Q: The target is a TetR family transcriptional regulator C-terminal domain-containing protein from Streptomyces.

Target sequence: MADAGRPDLDERRRSRRPGRIQAEIVRVLTEGVACGELSPDVGVDSLAVSILAIRQGTHVLARLRGSQEPFPQAGRGIAQLLALASPREDSAQAAPASLAD

Starting minibinder: PTAEEVARMQERLAKLFGPHGRTLVTLLAIMVREPDEEEEEGAPLSPARIAILGAMMADLIEEAQQ

Folding the sequences together gives this model.
């Protein structure tokens, strides 16, 4: 007798979460794990919160400084977080930094 | 930078950062979007946001080539 078409509580909880940007980040990371780009051992929810925090802080810094310089700096941080979330020791796809001059 | 130039940079970045490069590129685009909870997902980036994304990617590409 579950009414087909009624949203479950999970959908309502999603509507009350901190924002759609966080959910979007979770989806992107979840797909990265599913396709093998990210380690399944990474805590997707924790990583998503960290990335969201970096994003929000970056926008604040840019406004305070009147400058877009915080964005490249934060982008490097995101790249580092993803490298940590990639399969490292068990991975044959270690970042191709071997081409660095 | 035009949107096409940024797309080309996204492809280069994805190649330089290995198998997680597509995830990285997607997150950078999310990073530059304005903090607007009610903003629709998938809204196209403004020219100003495209420029910021381009600057982020150019910096990463140069760093990867050091």
């Amino acid at each position: 007798m579950a009414d087909a078409g009624r949203p479950d509580l999970d959908e309502r909880r999603r509507s009350r979460r901190p924002g759609r940007i966080q959910a979007e980040i979770v989806r992107v990371l979840t797909e990265g794990v599913a396709c093998g780009e990210l380690s399944p051992d990474v805590g997707v929810d924790s990583l998503a919160v960290s990335i969201l925090a970096i994003r929000q802080g970056t926008h604040v810094l840019a406004r305070l400084r009147g400058s877009q310089e915080p964005f490249p700096q934060a982008g490097r941080g995101i790249a580092q977080l993803l490298a940590l979330a990639s399969p490292r020791e068990d991975s044959a796809q270690a970042a191709p930094a071997s081409l660095a001059d | 930078p035009t949107a096409e130039e940024v797309a080309r940079m996204q492809e280069r970045l994805a190649k330089l950062f290995g198998p997680h490069g597509r995830t990285l590129v997607t997150l950078l685009a999310i990073m530059v979007r304005e903090p607007d909870e009610e903003e629709e997902e998938g809204a196209p980036l403004s020219p100003a946001r495209i420029a910021i994304l381009g600057a982020m990617m150019a910096d990463l590409i140069e760093e990867a080539q050091q």

A: Every structure and binding effect described here is computed, not measured.

Q: What is L16M/R33K likely to do to binding?

A: Likely nothing, so the starting design stays. Binder position 16 makes no lasting target contact either way. In the binder's loop, lysine keeps arginine's positive charge, its salt bridge to target E24 and its backbone hydrogen bonds to target R55 and H59.

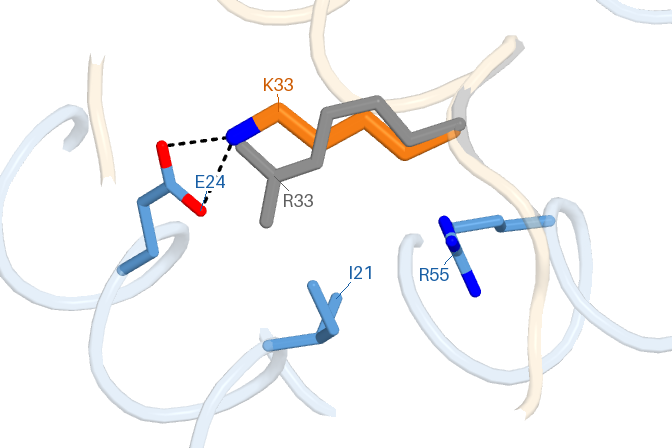
R33K beside target I21, E24 and R55, with the old side chain gray, the new one orange and target residues blue. Dashes in these pictures mark polar contacts in a single prediction; only those that persist from model to model count as bonds in the text.

Q: True or false: L24H/D59E is predicted to bind less tightly than the starting design.

A: True, far less tightly in the prediction. L24, on the binder's second helix, rests against target I78, A79 and L82, whereas histidine reaches only L82. D59E preserves the contacts with target P72 and R76, so a polar ring on a hydrophobic patch is the likelier cause.

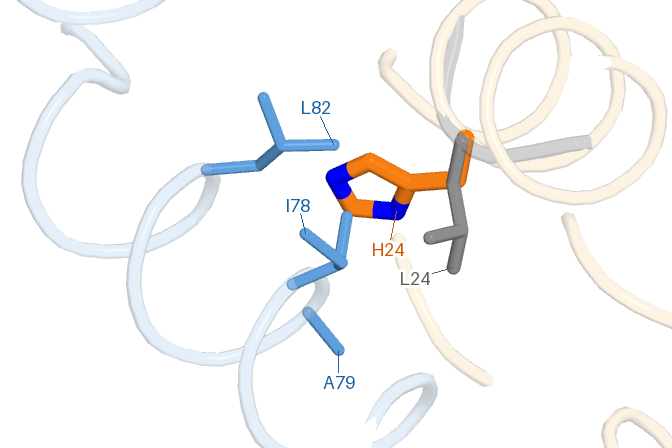
L24H beside target I78, A79 and L82.

Q: Is T26R/D59S expected to be a better binder than the starting design?

A: Yes, it is predicted to be better, and becomes the best design so far. On the second helix, R26 keeps threonine's contact with target V28 and adds a salt bridge to target E31. On the third, S59 leaves target P72 and replaces the salt bridge to target R76 with a hydrogen bond. Either edit could supply the gain.

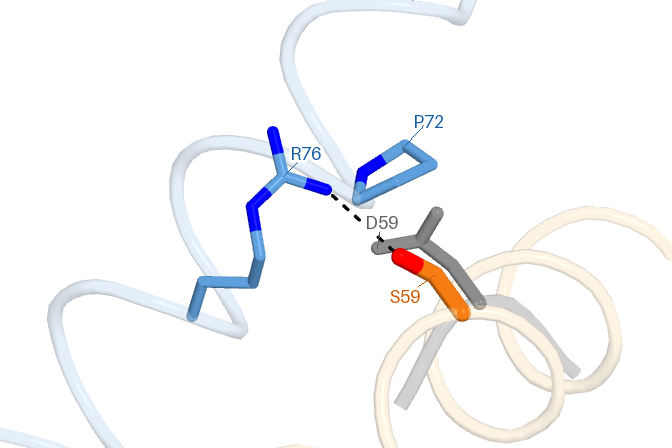
D59S beside target P72 and R76.

Q: With those edits kept, what is R33S/S59E likely to do?

A: Likely little, and neither is kept. S33 loses the salt bridge to target E24 but retains its backbone bonds and adds a hydrogen bond to target R55. E59 touches target P72 and pairs with target R76. The effects may be small or may cancel.

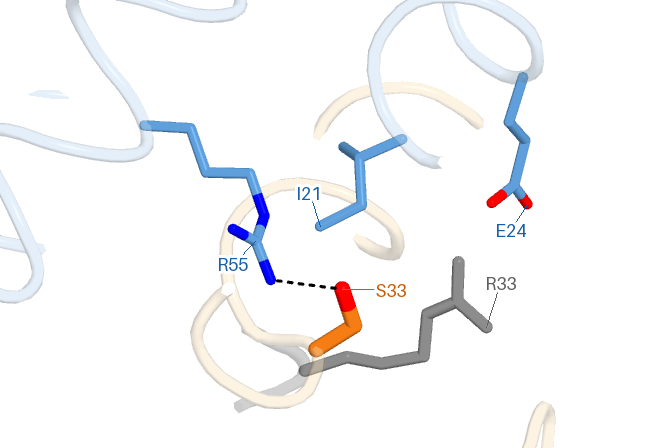
R33S beside target I21, E24 and R55.

Q: True or false: M31N/R33Y is expected to bind less tightly than the best design so far.

A: False; predicted binding is roughly equal, so nothing changes. M31, ending the second helix, lies among target I54, R55, T58, F71 and A74. Asparagine meets R55 and I78 and keeps the backbone bond to target H59. Y33 loses target E24 and H59, but binder E34 gains bonds to R55 and H59, which may compensate.

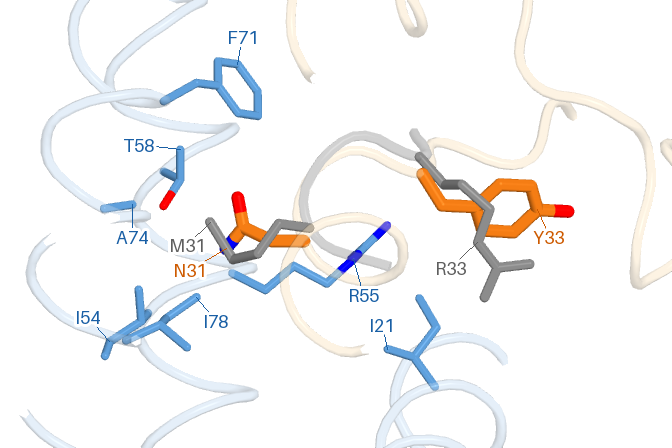
M31N/R33Y among target residues including I21, I54, R55, T58 and I78.

Q: Is R26K/I30V predicted to improve on the best design so far?

A: No, it is a poorer binder by prediction. K26 still meets target V28 and E31, while V30 still touches target E24 and I25 and bonds through its backbone to target R55. Binder P19 leaves target P87, but the contacts at the edited positions don't explain the drop.

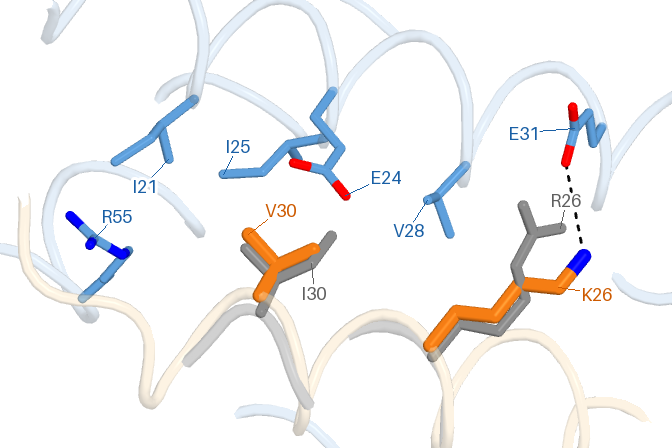
R26K/I30V beside target E24, I25, V28, E31 and R55.

Q: How is R26Y/A55F likely to affect binding?

A: Likely diminish it. Y26 stays against target V28 but cannot form the salt bridge to target E31, and binder R33 loses its own to target E24. On the third helix, F55 covers target Q68, E69 and P72, where alanine only grazed P72. The lost charge pairs may outweigh that extra surface.

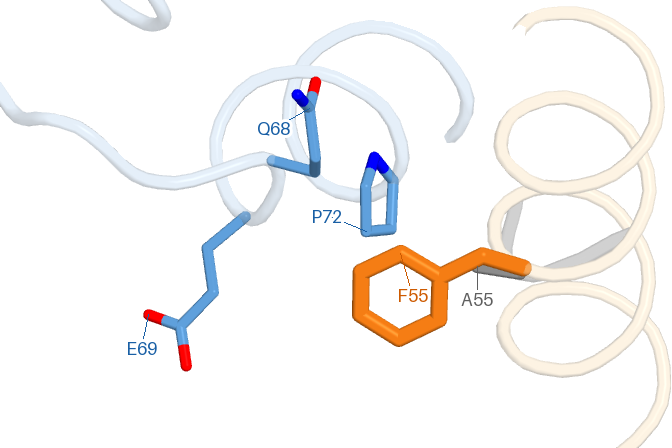
A55F beside target Q68, E69 and P72.

Q: True or false: T23H/E34I weakens predicted binding relative to the best design so far.

A: True, it is modelled to bind less tightly. H23, on the second helix, touches target G32 and still hydrogen-bonds to target E37, but loses threonine's backbone bond there. In the loop, I34 gives up a salt bridge to target R63 and a backbone bond to target R55. Either loss could matter.

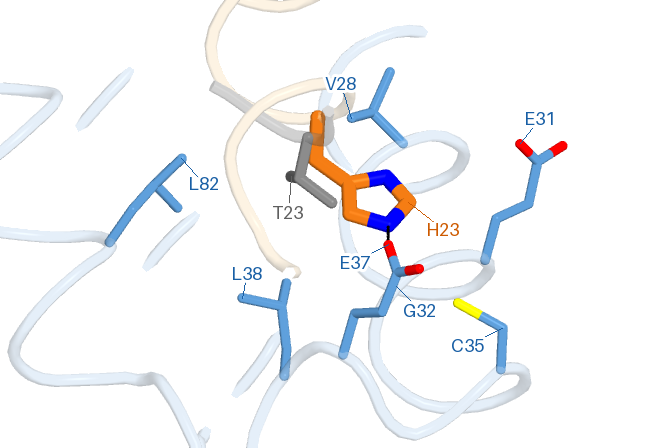
T23H beside target G32, E37 and L38.

Q: Is the E34P/E41P mutant expected to beat the best design so far?

A: Yes, it is the better binder by prediction, and both edits carry forward. E41 sat near the like-charged target E24, whereas P41 leans on target R20. P34 gives up the bonds to target R55 and R63, while binder M31 gains a backbone bond to R55. Less repulsion and a stiffer loop are plausible reasons, though neither edit is isolated.

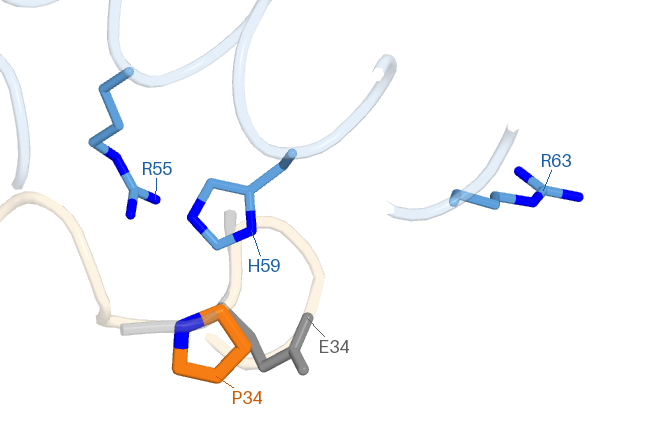
E34P beside target R55, H59 and R63.

Q: What is H20R/M31I likely to do to that design's binding?

A: Likely diminish it greatly. H20, early in the second helix, touches target L82, A83 and S86 and hydrogen-bonds to S86. Arginine loses S86 altogether. I31 trades target T58 for F71 and loses the backbone bond to target R55. Both edits may contribute.

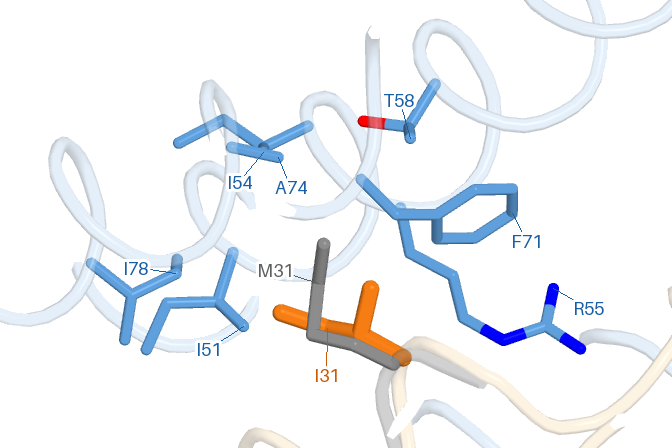
M31I among target I54, R55, T58, F71 and I78.

Q: True or false: R33I/I52A is predicted to bind less tightly than the best design so far.

A: True, and the computed loss is large. I33 keeps the backbone bonds to target R55 and H59. On the third helix, I52 sits against target Q68 and F71, while alanine only brushes Q68. Since other replacements at 33 are tolerated, the missing bulk at 52 is the likelier cause.

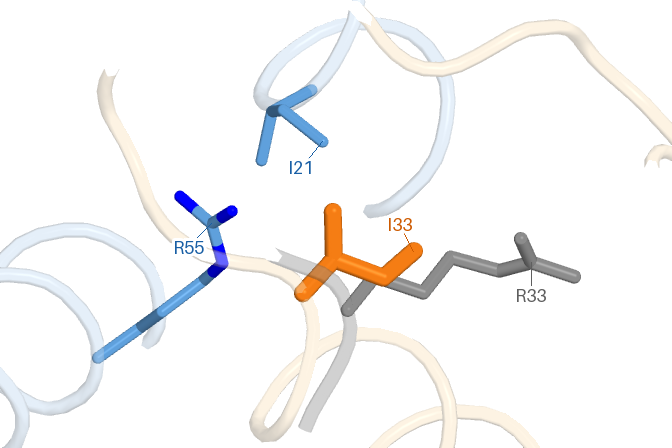
R33I beside target I21 and R55.

Q: Is L28F/A48E a better predicted binder than the best design so far?

A: No, it is predicted to be far poorer. L28 only skims target G75, while phenylalanine presses against target G75 and I78. E48 just reaches target Q68, where alanine had no stable contact. Binder P19, H20 and T23 lose contact with target P87, S86 and L38, respectively, so the ring may displace the second helix, though A48E cannot be excluded.

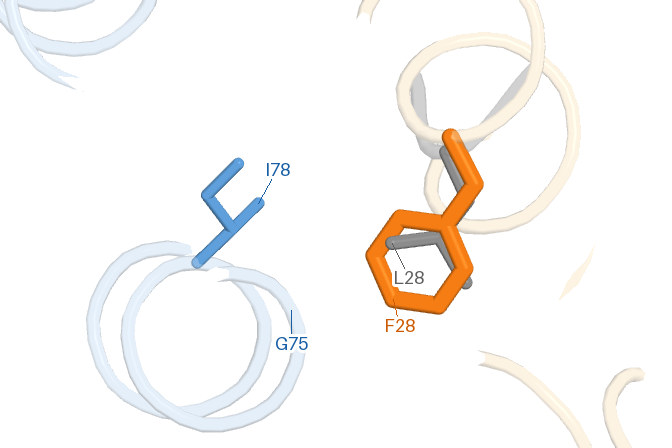
L28F beside target G75 and I78.

Q: What is H20F/E63Q likely to do to binding?

A: Likely weaken it. F20 keeps target L82 and A83, but its ring cannot hydrogen-bond to target S86. Q63, on the third helix, still touches target R76 without the salt bridge. Each edit removes a polar interaction, and their shares are unknown.

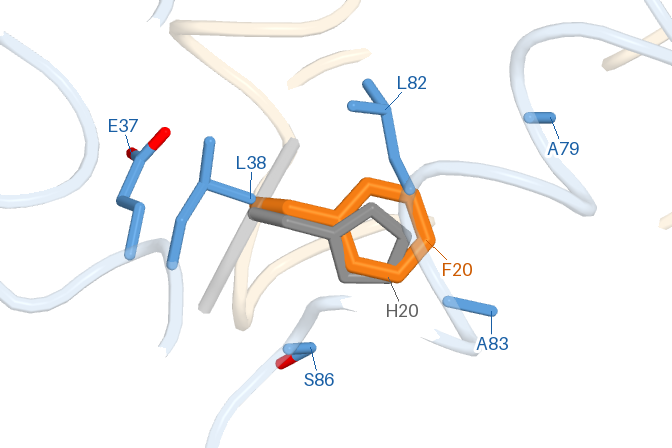
H20F beside target L82, A83 and S86.

Q: True or false: H20R/A48E is expected to bind less tightly than the best design so far.

A: True, predicted binding is much weaker. R20 again loses target S86, and E48 again only grazes target Q68. The contacts point toward position 20, but both edits have already appeared in much poorer mutants.

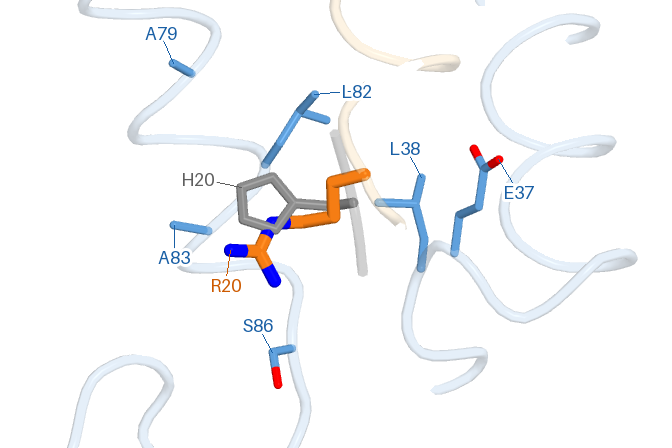
H20R beside target L82, A83 and S86.

Q: Does H20R/I30L make a better predicted binder than the best design so far?

A: No, a far poorer one by prediction. Besides R20 losing target S86, L30 loses the backbone bond to target R55, though it still touches target E24 and I25. Leucine matches isoleucine in size, so branching may matter, but H20R could account for the whole drop.

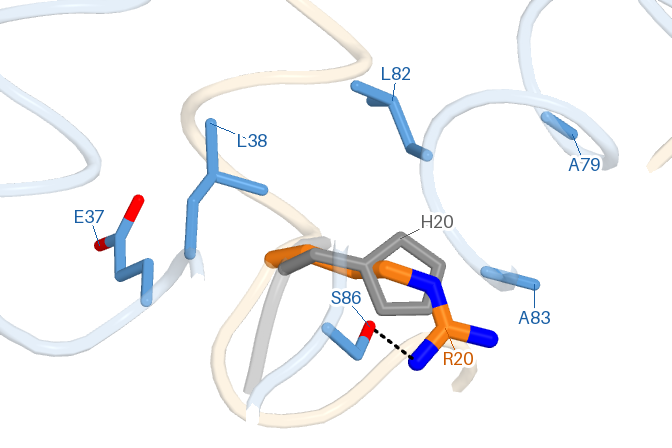
H20R with target E37, L38, L82, A83 and S86.

Q: How is H20K/S59D likely to change binding?

A: Likely diminish it. K20 exchanges target S86 for a salt bridge to target D90. D59 regains target P72 and a salt bridge to target R76 in place of serine's hydrogen bond. The new charge pairs apparently don't repay the losses, which include binder P19 and T23 leaving target P87 and L38.

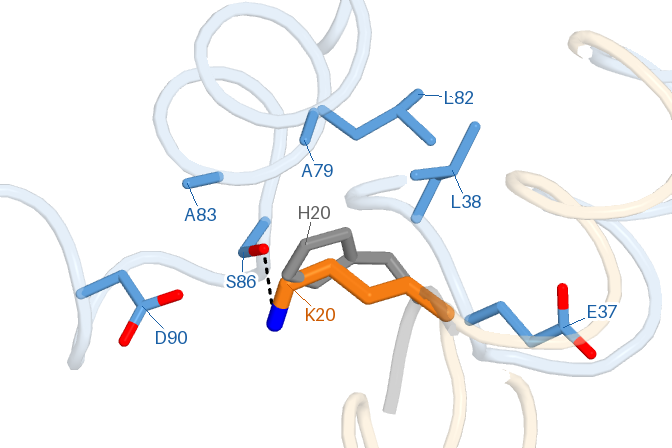
H20K beside target L82, A83, S86 and D90.

Q: True or false: L24I/I30G is modelled to bind less tightly than the best design so far.

A: True, by a wide predicted margin. I24 keeps target A79 and L82 but misses I78. G30 retains the backbone bond to target R55, with no side chain to cover target E24 and I25. Both edits thin the second helix's hydrophobic face, and glycine may also destabilize the helix.

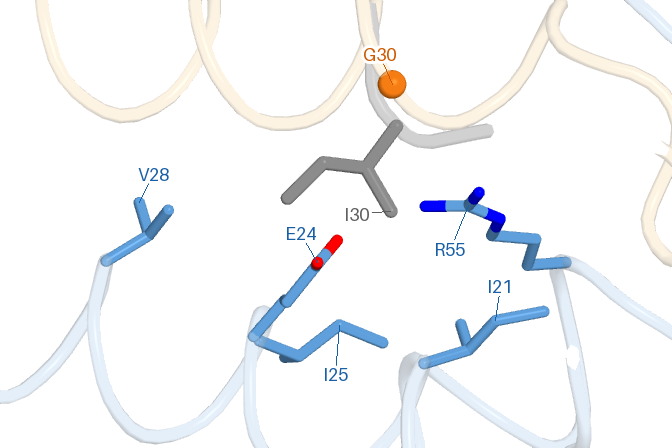
I30G beside target E24, I25 and R55.

Q: Is L24W/P34H expected to bind better than the best design so far?

A: No, it is predicted to bind far worse. W24 keeps leucine's partners, adds target G75 and hydrogen-bonds to its backbone. H34, like proline, hardly meets target R55 and H59. Binder P19, H20 and T23 lose contact with target P87, S86 and L38, which suggests that the bulky ring shifts the helix. Losing proline may also loosen the loop.

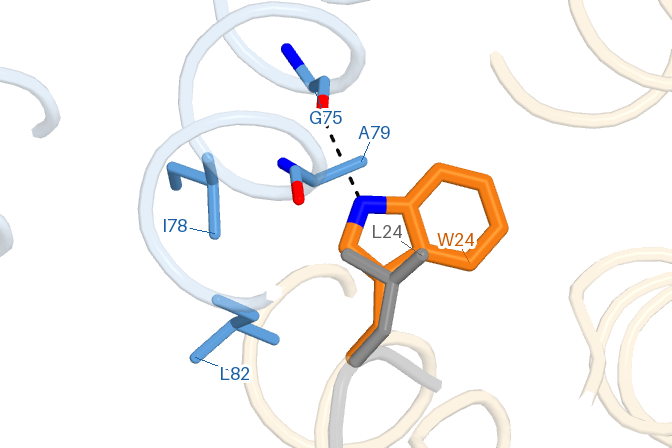
L24W beside target G75, I78, A79 and L82.

Q: Which design is best overall?

A: The one carrying T26R/E34P/E41P/D59S, predicted to bind far better than the start, with a confidently modelled interface.

Final sequence: PTAEEVARMQERLAKLFGPHGRTLVRLLAIMVRPPDEEEEPGAPLSPARIAILGAMMASLIEEAQQ

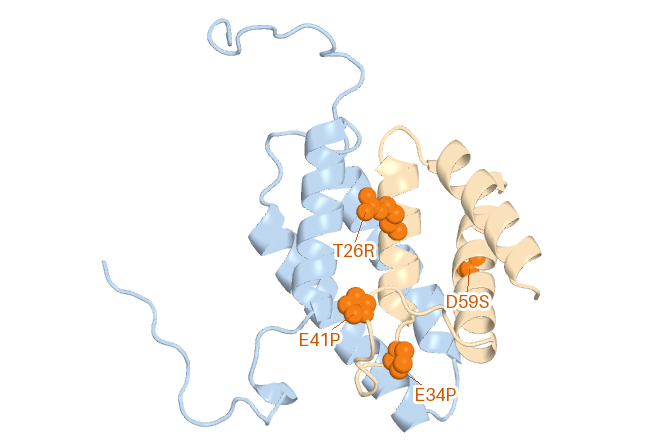
The final complex, with the target pale blue, the binder pale orange and side chains that differ from the start as orange spheres.

Q: What does this target want from a binder?

A: The predictions favor a second helix with medium-sized hydrophobic side chains: L24 and L27 against target I78 and L82, and I30 against target E24 and I25. Around them they favor specific polar partners: H20 for target S86, T23 for target E37 and R26 for target E31.

Binder positions 31 and 33 hold target R55 and H59 through backbone bonds and appear more tolerant of side-chain changes. In the loop, prolines at 34 and 41 together are favored over glutamates. On the third helix, I52 and M56 cover target F71, while S59, L60 and E63 surround target R76.

Because the edits come in pairs, single-position lessons remain inferences. The predictions argue against replacing H20, putting rings at 24 or 28, or shrinking 30 or 52, and they leave A48E suspect. Extra contacts at an edited site appear to be a poor trade when the start of the second helix loses its fit.